# Minibinder against a CN hydrolase domain protein from Clostridiales

The target is a CN hydrolase domain-containing protein from a Clostridiales bacterium, and the sequence used may be one domain of it. This family is known for enzymes that cleave carbon–nitrogen bonds outside peptides.

Target sequence: MRICFVSRGSLNSFWDTYGGSDADIVFFGFQGIGEVSYEKELRGETGYFEDAAILSKENHNVVVCGCVTDTRGVKRKSAVVAENGRLLGVSDMLNAIDGEYKSGAGLRVYETKVGRLGIAVAEDLYFPEILRTLAVCGSDLILCPFGIVSDSTESVLLRAAAFSYGVPVGFCGAGYSQLADVSGAVAFASPDSPVEFSLDKKQEYHLIETRRRGFYKAPKKDF

The site combined a helix bearing Ser152, Ser155, Val156 and Arg159 with strands that include Tyr176, Ala187 to Ser190, and Val195 to Phe197. Loops around Ser150, Asp181 to Val186, and Pro191 to Asp192 filled the gaps. It therefore offered apolar patches, open strand backbone, and charges of both signs.

The binder was a small protein of 87 residues.

Starting binder sequence: GEWEPVVDVIIPYEKTGNAYEKIKKQVDPDLAFVLKMLLLSNIALQAGKDIVIGEVAELVYKGKKYKLKIIYDKKTGKFKAFLKELN

Folding the sequences together gives this model.
Amino acid sequence: MRICFVSRGSLNSFWDTYGGSDADIVFFGFQGIGEVSYEKELRGETGYFEDAAILSKENHNVVVCGCVTDTRGVKRKSAVVAENGRLLGVSDMLNAIDGEYKSGAGLRVYETKVGRLGIAVAEDLYFPEILRTLAVCGSDLILCPFGIVSDSTESVLLRAAAFSYGVPVGFCGAGYSQLADVSGAVAFASPDSPVEFSLDKKQEYHLIETRRRGFYKAPKKDF
Amino acid sequence: GEWEPVVDVIIPYEKTGNAYEKIKKQVDPDLAFVLKMLLLSNIALQAGKDIVIGEVAELVYKGKKYKLKIIYDKKTGKFKAFLKELN
């Protein structure tokens, strides 16, 4: 699985400069799209979600991009997911940690040609139950679109989640990209943009079967 | 390739927040930021002569691929970072 990380510049500037990518996934942080008004999108005054879909069509791949969504002044941190010209959906950050952003309703795992993609939007990365739920729901890869990155906290959290839940976790923030593999190693990092990484699909998820059964079962008294 | 030293700094364990400013004096801002993201600011573990505190299997930096290793050199009390170019 080939992933193109675009940690600098907008989706449109990437398209204009590079013409796209033939990677399986083109993955942007929050710099890829700024703020999106749902009202303006519905009126056809802006086309940010359409741009993501068109890019995915031109490249025959998946596009994932962070953005701030706005519904009549109610803002959420979100990520658009598009595949081969189709808008698959928009995932909202579930656990808003400040008063500027409202929480989303739930988590999604996206069925794509390249596998099952879990999306952990921005600060949802800070909440282990989010990553765990995405993994238990059958994600083959979890992607975390992010904004400004200031310290090592995100790097540590990616590694811990990938190890504990047996799903690789990719991260794209402003000027920095990282992927943690299921061993908890940093398999990839880069300050470059755009940059491509080839993820080995033959990784063993040795903890995932144990996690699915043993932790959440209450002791059974049936016999 | 060979392991090439790129950073050699003293970072007091109690003030690791200064690590970025010290590292910026030895490497460009992009590489300094990568090193900041990988440094564990609060922990120096004693487990022998040298402690590996950060590794990247594939770092892409200025269009080239490297392995990155960050160690705590117990003998000198310094954090050191090394790159090894991948062929």

Its helix 2 laid Phe33, Val34 and Met37 against target residues such as Val149 and Tyr176, while its strand 3 paired backbone to backbone with target Ala187 and Ala189. All structures here are models, and each effect on binding is a computed judgement, drawn from how a structure prediction model rated the interface, not a measurement.

## Phenylalanine for Leu38 and arginine for Leu59

The modeled complex suggested that phenylalanine in place of Leu38 together with arginine in place of Leu59 loosened binding to the target greatly, so the parent was kept. In the parent, Leu38 on helix 2 rested against target Val186, and Leu59 on strand 3 against target Ala189. The variant was not placed reliably, so its new contacts could not be read. Arginine's charge probably suited the apolar neighborhood of Ala189 poorly, but the two mutations were not separated.

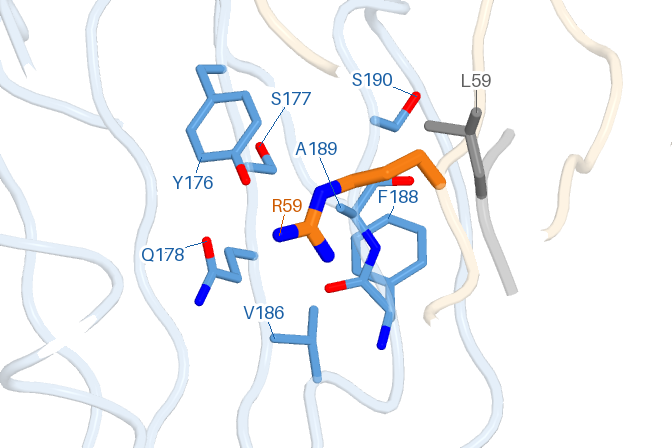
Arginine in place of Leu59, laid onto the earlier design's pose near target Phe188, Ala189 and Ser190; the old side chain is gray, the new one orange and the target's residues blue. Only one of the repeated predictions is pictured each time, with dashes for its possible hydrogen bonds; the description keeps to bonds found in a majority of the models.

## Isoleucine for Val52 and lysine for Ala57

Predicted binding by the variant with isoleucine in place of Val52 and lysine in place of Ala57 surpassed that of the parent, and this variant became the new parent. Residue 52 had no steady target contact before or after. Ala57, in a loop, had touched target Ala187 and shared a backbone pairing with Val186. Lys57 kept both, reached Ala185, and formed a salt bridge with Asp181. That attraction of opposite charges is a likely source of the gain, although the mutations came as a pair and Leu39 lost its backbone hydrogen bond to Ser152.

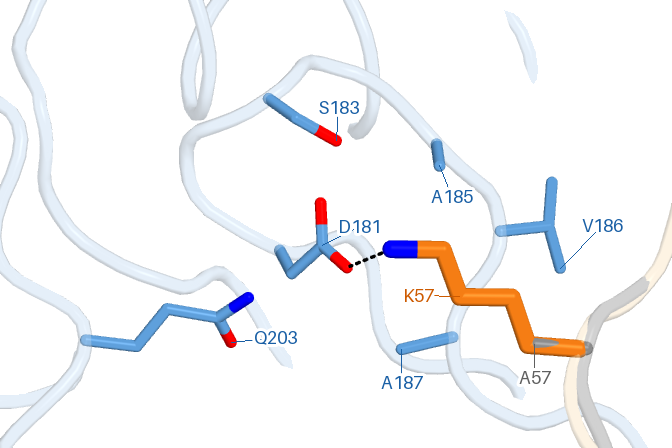
Lysine in place of Ala57, with target Asp181, Ala185, Val186 and Ala187.

## Arginine for Leu59 and phenylalanine for Val60

Modeling suggested that, upon placing arginine for Leu59 and phenylalanine for Val60, the binder lost a great deal of affinity for the target; the parent stayed in place. Val60, on strand 3, had sat against target Phe188 and Val195 while its backbone bonded to Ala189 and Ser190. Again the model gave no dependable placement. A charge at 59 and a much bulkier ring at 60 may both have disturbed this closely paired strand, but their shares are unknown.

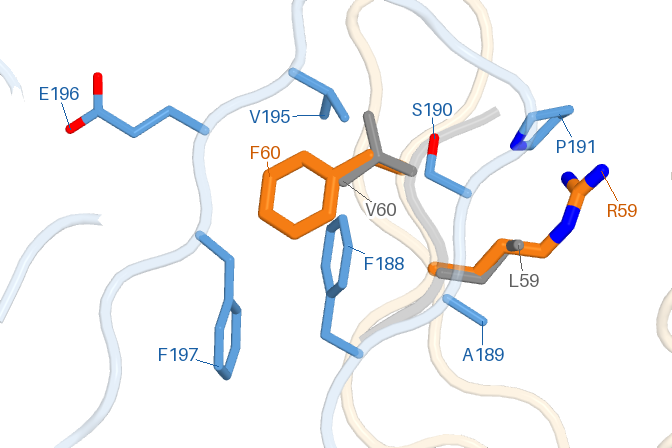
Arginine in place of Leu59 and phenylalanine in place of Val60, near target Phe188, Ala189, Ser190 and Val195.

## Threonine for Ser41 and alanine for Val56

The modeled complex suggested that threonine in place of Ser41 with alanine in place of Val56 did not noticeably change binding to the target, and the parent was retained. Ser41 had only grazed target Val156 and Arg159, and Thr41 held no steady contact. Val56, on strand 2, had covered Val186, Phe188 and Ala189; the smaller Ala56 kept only Val186. Leu59 also let go of Ala189, while Leu38 picked up Val186. That new contact may have offset part of the loss.

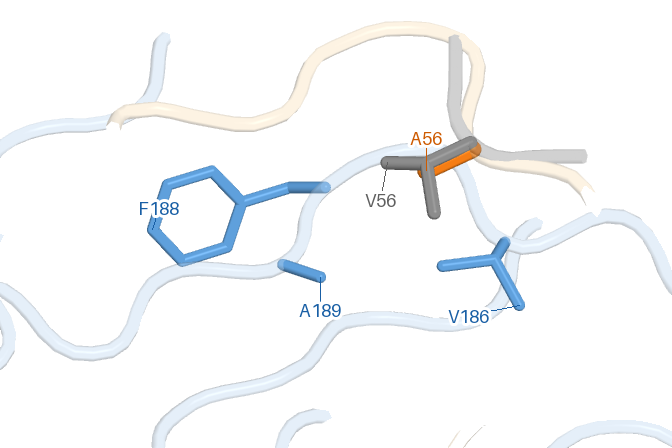
Alanine in place of Val56, with target Val186, Phe188 and Ala189.

## Lysine for Pro5

Predicted binding by the variant with lysine in place of Pro5 resembled that of the parent, which was not replaced. Residue 5 lies on strand 1 and had no steady target contact with either side chain. With nothing from the target nearby, the added charge probably had no partner to attract or repel.

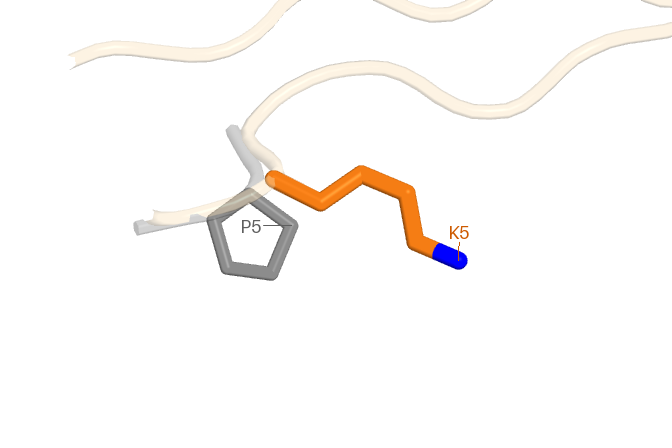
Lysine in place of Pro5, with no target residue close enough to be drawn.

## Leucine for Lys36 and serine for Val56

Modeling suggested that, upon putting leucine for Lys36 and serine for Val56, the binder lost affinity for the target, and the parent carried on. The Lys36 side chain had made a hydrogen bond to the backbone of target Ser150. Leucine cannot make one, and Leu36 merely brushed Ser150 and Ser152. Ser56 kept Val186 but gave up Phe188 and Ala189, the same contacts alanine had lost. The missing hydrogen bond may have contributed, but the pair leaves this open.

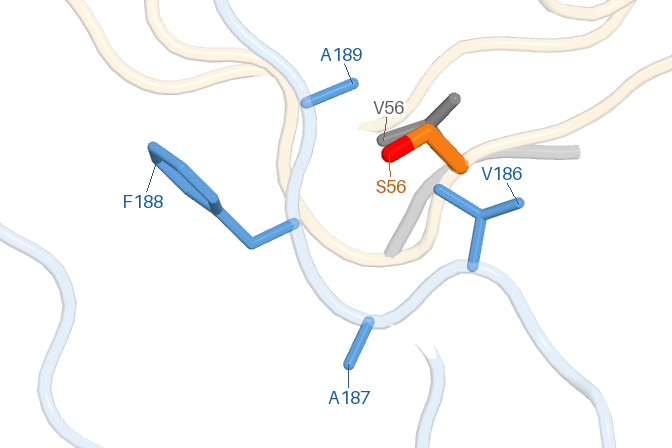
Serine in place of Val56, with target Val186, Phe188 and Ala189.

## Leucine for Ile43 and alanine for Lys57

The modeled complex suggested that leucine in place of Ile43 with alanine in place of Lys57 loosened binding to the target, so the parent was unchanged. Residue 43, on helix 2, had no steady target contact in either form. Ala57 preserved the backbone pairing with Val186 and the contact with Ala187, but the salt bridge with Asp181 and the contact with Ala185 were gone. This fits a useful role for the lysine, though the change at 43 cannot be excluded.

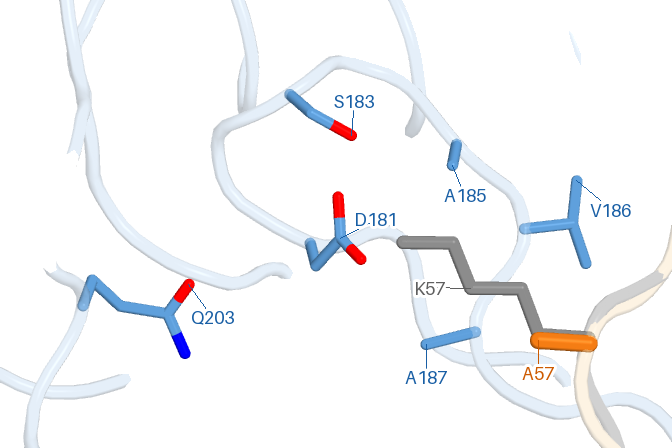
Alanine in place of Lys57, with target Asp181, Ala185, Val186 and Ala187.

## Lysine for Leu59 and leucine for Tyr61

Predicted binding by the variant with lysine in place of Leu59 and leucine in place of Tyr61 trailed far behind that of the parent, which was kept. Leu59 had lain against target Ala189, and Tyr61 had lightly touched Pro191 and Asp192. The model did not settle on a trustworthy arrangement for the variant. As with arginine, a positive charge at 59 offered little to apolar Ala189, but here too it had a companion mutation.

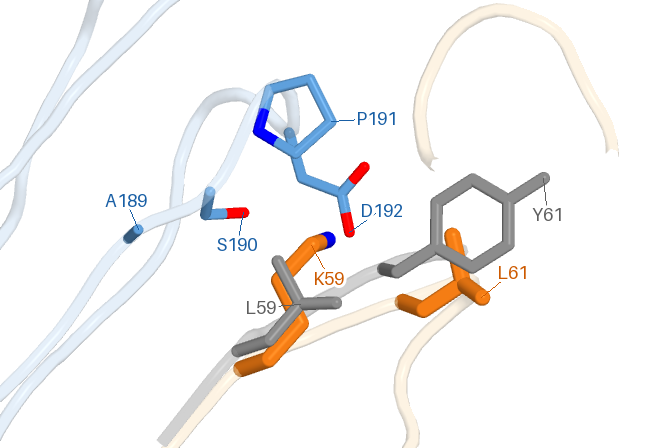
Lysine in place of Leu59 and leucine in place of Tyr61, near target Ala189, Pro191 and Asp192.

## Tryptophan for Ser41

Modeling suggested that, upon placing tryptophan for Ser41, the binder retained its affinity for the target at about the same level, and the parent stayed. The large aromatic side chain reached target Ser155, Gln178 and Val186, where serine had only skimmed Val156 and Arg159. Elsewhere Lys36 lost its hydrogen bond to the Ser150 backbone, Val56 left Phe188, and Leu59 left Ala189. The new contacts probably came at the expense of these older ones.

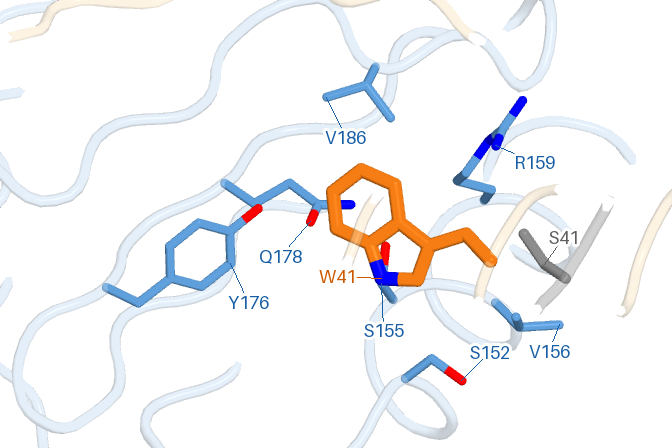
Tryptophan in place of Ser41, with target Ser155, Gln178 and Val186.

## Alanine for Leu35 and methionine for Val60

The modeled complex suggested that alanine in place of Leu35 with methionine in place of Val60 loosened binding to the target, and the parent was retained. Residue 35 had no steady target contact in either form. Met60 kept everything listed for Val60: Phe188 and Val195 beside the side chain, and backbone bonds to Ala189 and Ser190. The contacts therefore do not explain the loss, and the two mutations remain unseparated.

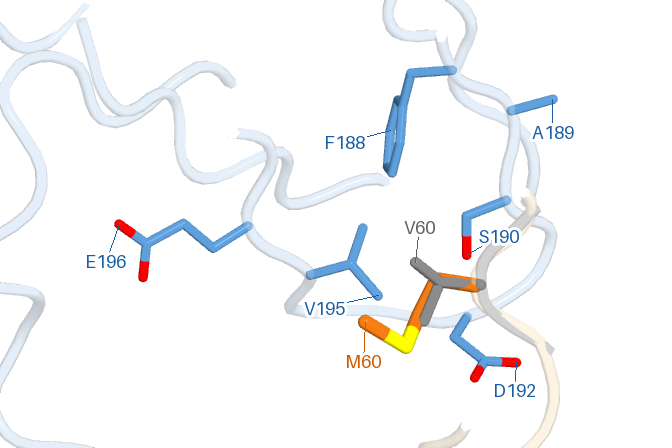
Methionine in place of Val60, with target Phe188, Ala189, Ser190 and Val195.

## Histidine for Val60

Predicted binding by the variant with histidine in place of Val60 trailed that of the parent, which remained the reference. This mutation was tested alone. His60 kept valine's contacts and backbone bonds, but binder Asp30 now sat close to target Asp192, and two negative charges repel. A larger, more polar side chain may also have been less at ease between Phe188 and Val195.

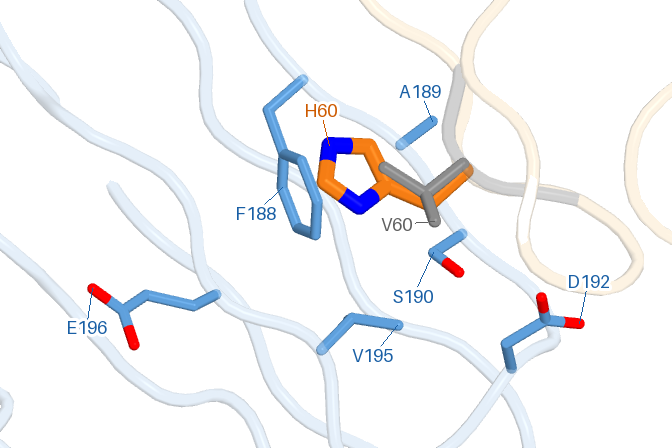
Histidine in place of Val60, with target Phe188, Ala189, Ser190 and Val195.

## Leucine for Val60

Modeling suggested that, upon replacing Val60 with leucine, the binder lost affinity for the target, and the parent was not replaced. Leu60 is apolar like valine and kept the same partners, so polarity cannot account for this result. Binder Asp30 again came near target Asp192. The extra size of leucine is a possible cause, perhaps through that small rearrangement.

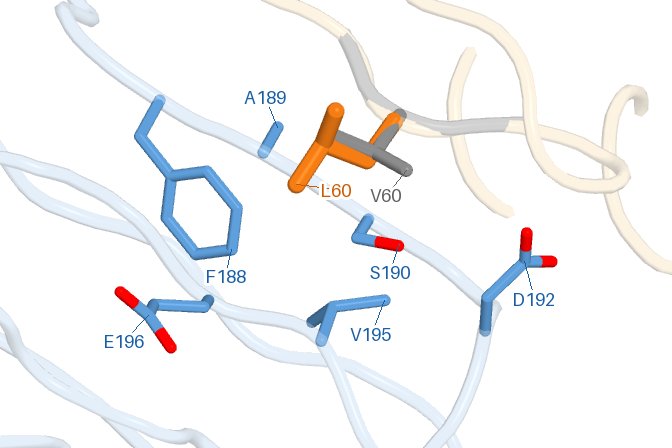
Leucine in place of Val60, with target Phe188, Ala189, Ser190 and Val195.

## Valine for Leu68

The modeled complex suggested that valine in place of Leu68 tightened binding to the target greatly, and this variant became the new parent. Residue 68, on strand 4, had no steady target contact before or after, so any effect was indirect. On helix 2, Asn42 gained a hydrogen bond to target Arg159, and Leu45 settled against Val156 and Arg159. In exchange, Met37 lost Val149, and Val56 lost Phe188 and Ala189. The smaller side chain may have let the binder adjust its shape, but the contacts do not show how.

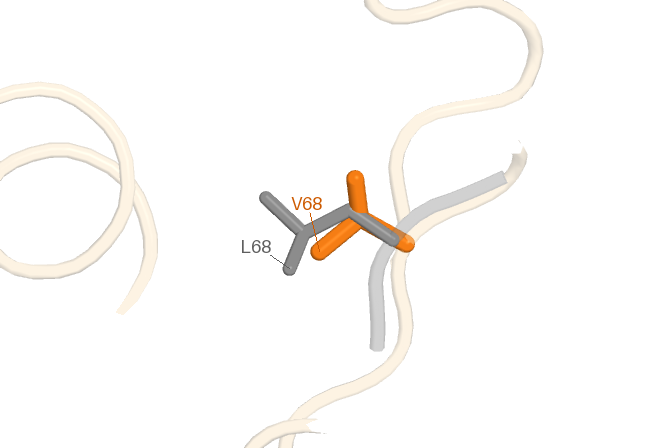
Valine in place of Leu68, with no target residue close enough to be drawn.

## Histidine for Val60 and arginine for Lys62

Predicted binding by the variant with histidine in place of Val60 and arginine in place of Lys62 resembled that of the parent, which was kept. His60 again held valine's contacts. Arg62 kept the backbone hydrogen bond to target Asp192 and the same positive charge. Ser41 gained a hydrogen bond to Arg159, which may have helped to balance the histidine. The earlier loss with histidine alone was seen in a different parent, so the two results need not conflict.

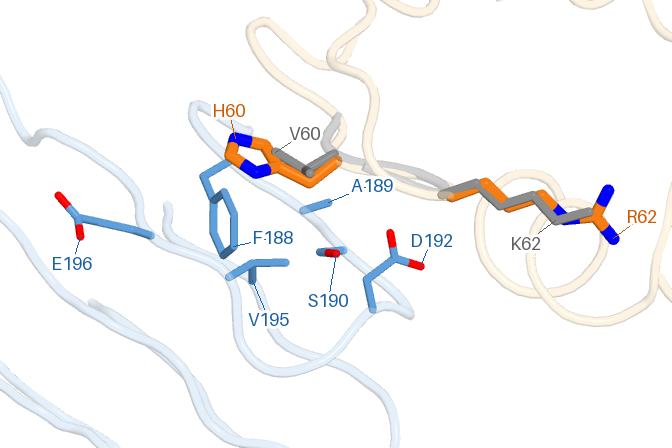
Histidine in place of Val60 and arginine in place of Lys62, with target Phe188, Ala189, Asp192 and Val195.

## Alanine for Val27

Modeling suggested that, upon trimming Val27 to alanine, the binder retained its affinity for the target with little change, and the parent stayed. Residue 27 sits in a loop and had no steady target contact in either form. The interface contacts were unaltered, in keeping with the level result.

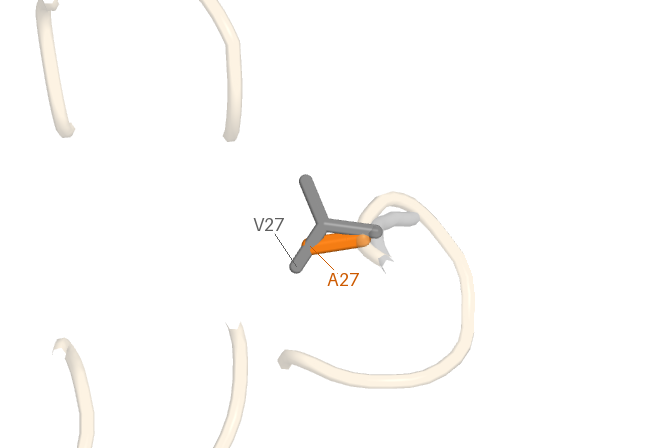
Alanine in place of Val27, with no target residue close enough to be drawn.

## Alanine for Ser41 and phenylalanine for Asn42

The modeled complex suggested that alanine in place of Ser41 with phenylalanine in place of Asn42 loosened binding to the target greatly, so the parent was unchanged. Asn42 had held a hydrogen bond to target Arg159; Phe42 lay against Arg159 without one, since its side chain cannot form it. Ala41 lost its slight touch on Arg159, though Met37 regained Val149. Losing the polar link is a plausible cause, but the mutations were not tested apart.

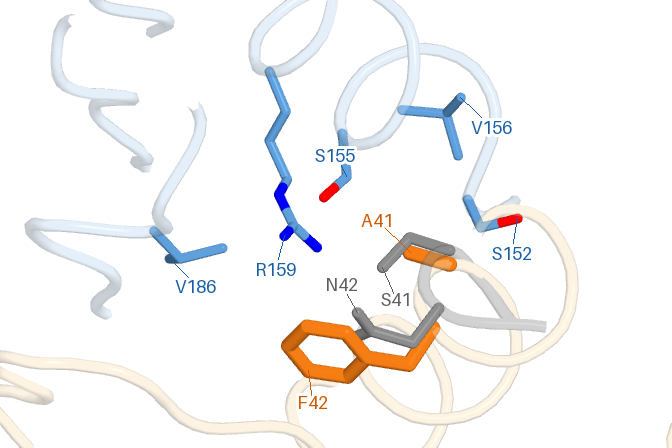
Alanine in place of Ser41 and phenylalanine in place of Asn42, with target Ser155, Val156 and Arg159.

## Alanine for Lys57 and aspartate for Val60

Predicted binding by the variant with alanine in place of Lys57 and aspartate in place of Val60 fell far behind that of the parent, which was kept. Ala57 again gave up the salt bridge with Asp181 and the contact with Ala185. Asp60 kept valine's listed contacts, but put a negative charge beside apolar Phe188 and Val195, a likely mismatch. Leu45 also left Val156 and Arg159, and Gly63 lost its backbone bond to Asp192. The shares of the two mutations are unknown.

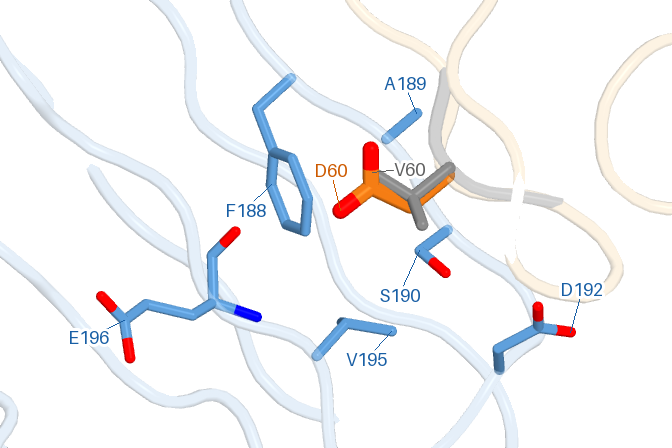
Aspartate in place of Val60, with target Phe188, Ala189, Asp192 and Val195.

## The best design

The best design overall was the variant with valine at 68, which also carried isoleucine at 52 and lysine at 57. Its predicted binding was far better than the starting design's, and the model placed its interface with confidence.

Final binder sequence: GEWEPVVDVIIPYEKTGNAYEKIKKQVDPDLAFVLKMLLLSNIALQAGKDIIIGEVKELVYKGKKYKVKIIYDKKTGKFKAFLKELN

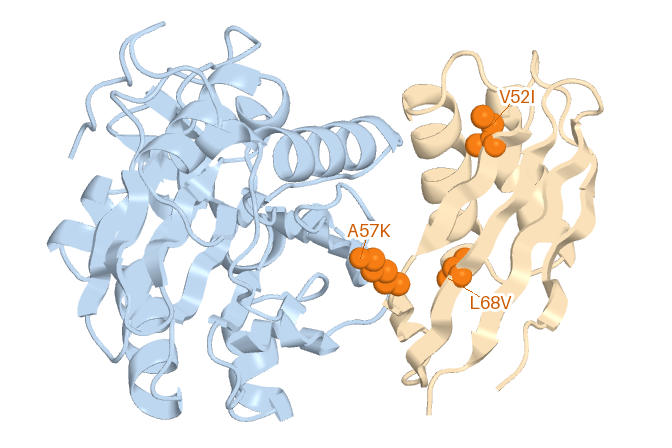
The whole final complex, with the target pale blue, the binder pale orange, and the side chains that differ from the start shown as orange spheres.

## What this target wants from a binder

The predictions favored a binder that joins strand pairing to a mostly apolar helix. Backbone bonds from residues 57, 58 and 60 to target Val186, Ala187, Ala189 and Ser190 formed the strand half. On helix 2, Phe33, Val34 and Met37 supplied apolar cover, and Leu45 extended it to Val156 and Arg159.

Position 57 favored lysine, which can pair with Asp181; both returns to alanine were predicted to weaken binding, though each had a companion. Position 60 favored valine. Leucine and histidine each scored worse alone, yet histidine with arginine at 62 held level in the later parent. Position 59 favored an apolar side chain: every variant with a positive charge there fell far behind, always alongside another mutation.

Asn42 appeared well suited to Arg159, and phenylalanine there is best avoided, with the doubt that Ser41 changed too. Position 41 itself tolerated threonine and tryptophan. Position 56 was less clear, since alanine came out level and serine worse, each in a pair.

Finally, residues away from the interface deserve attention. Changes at 5 and 27 did little, but valine at 68 brought a large predicted gain without touching the target.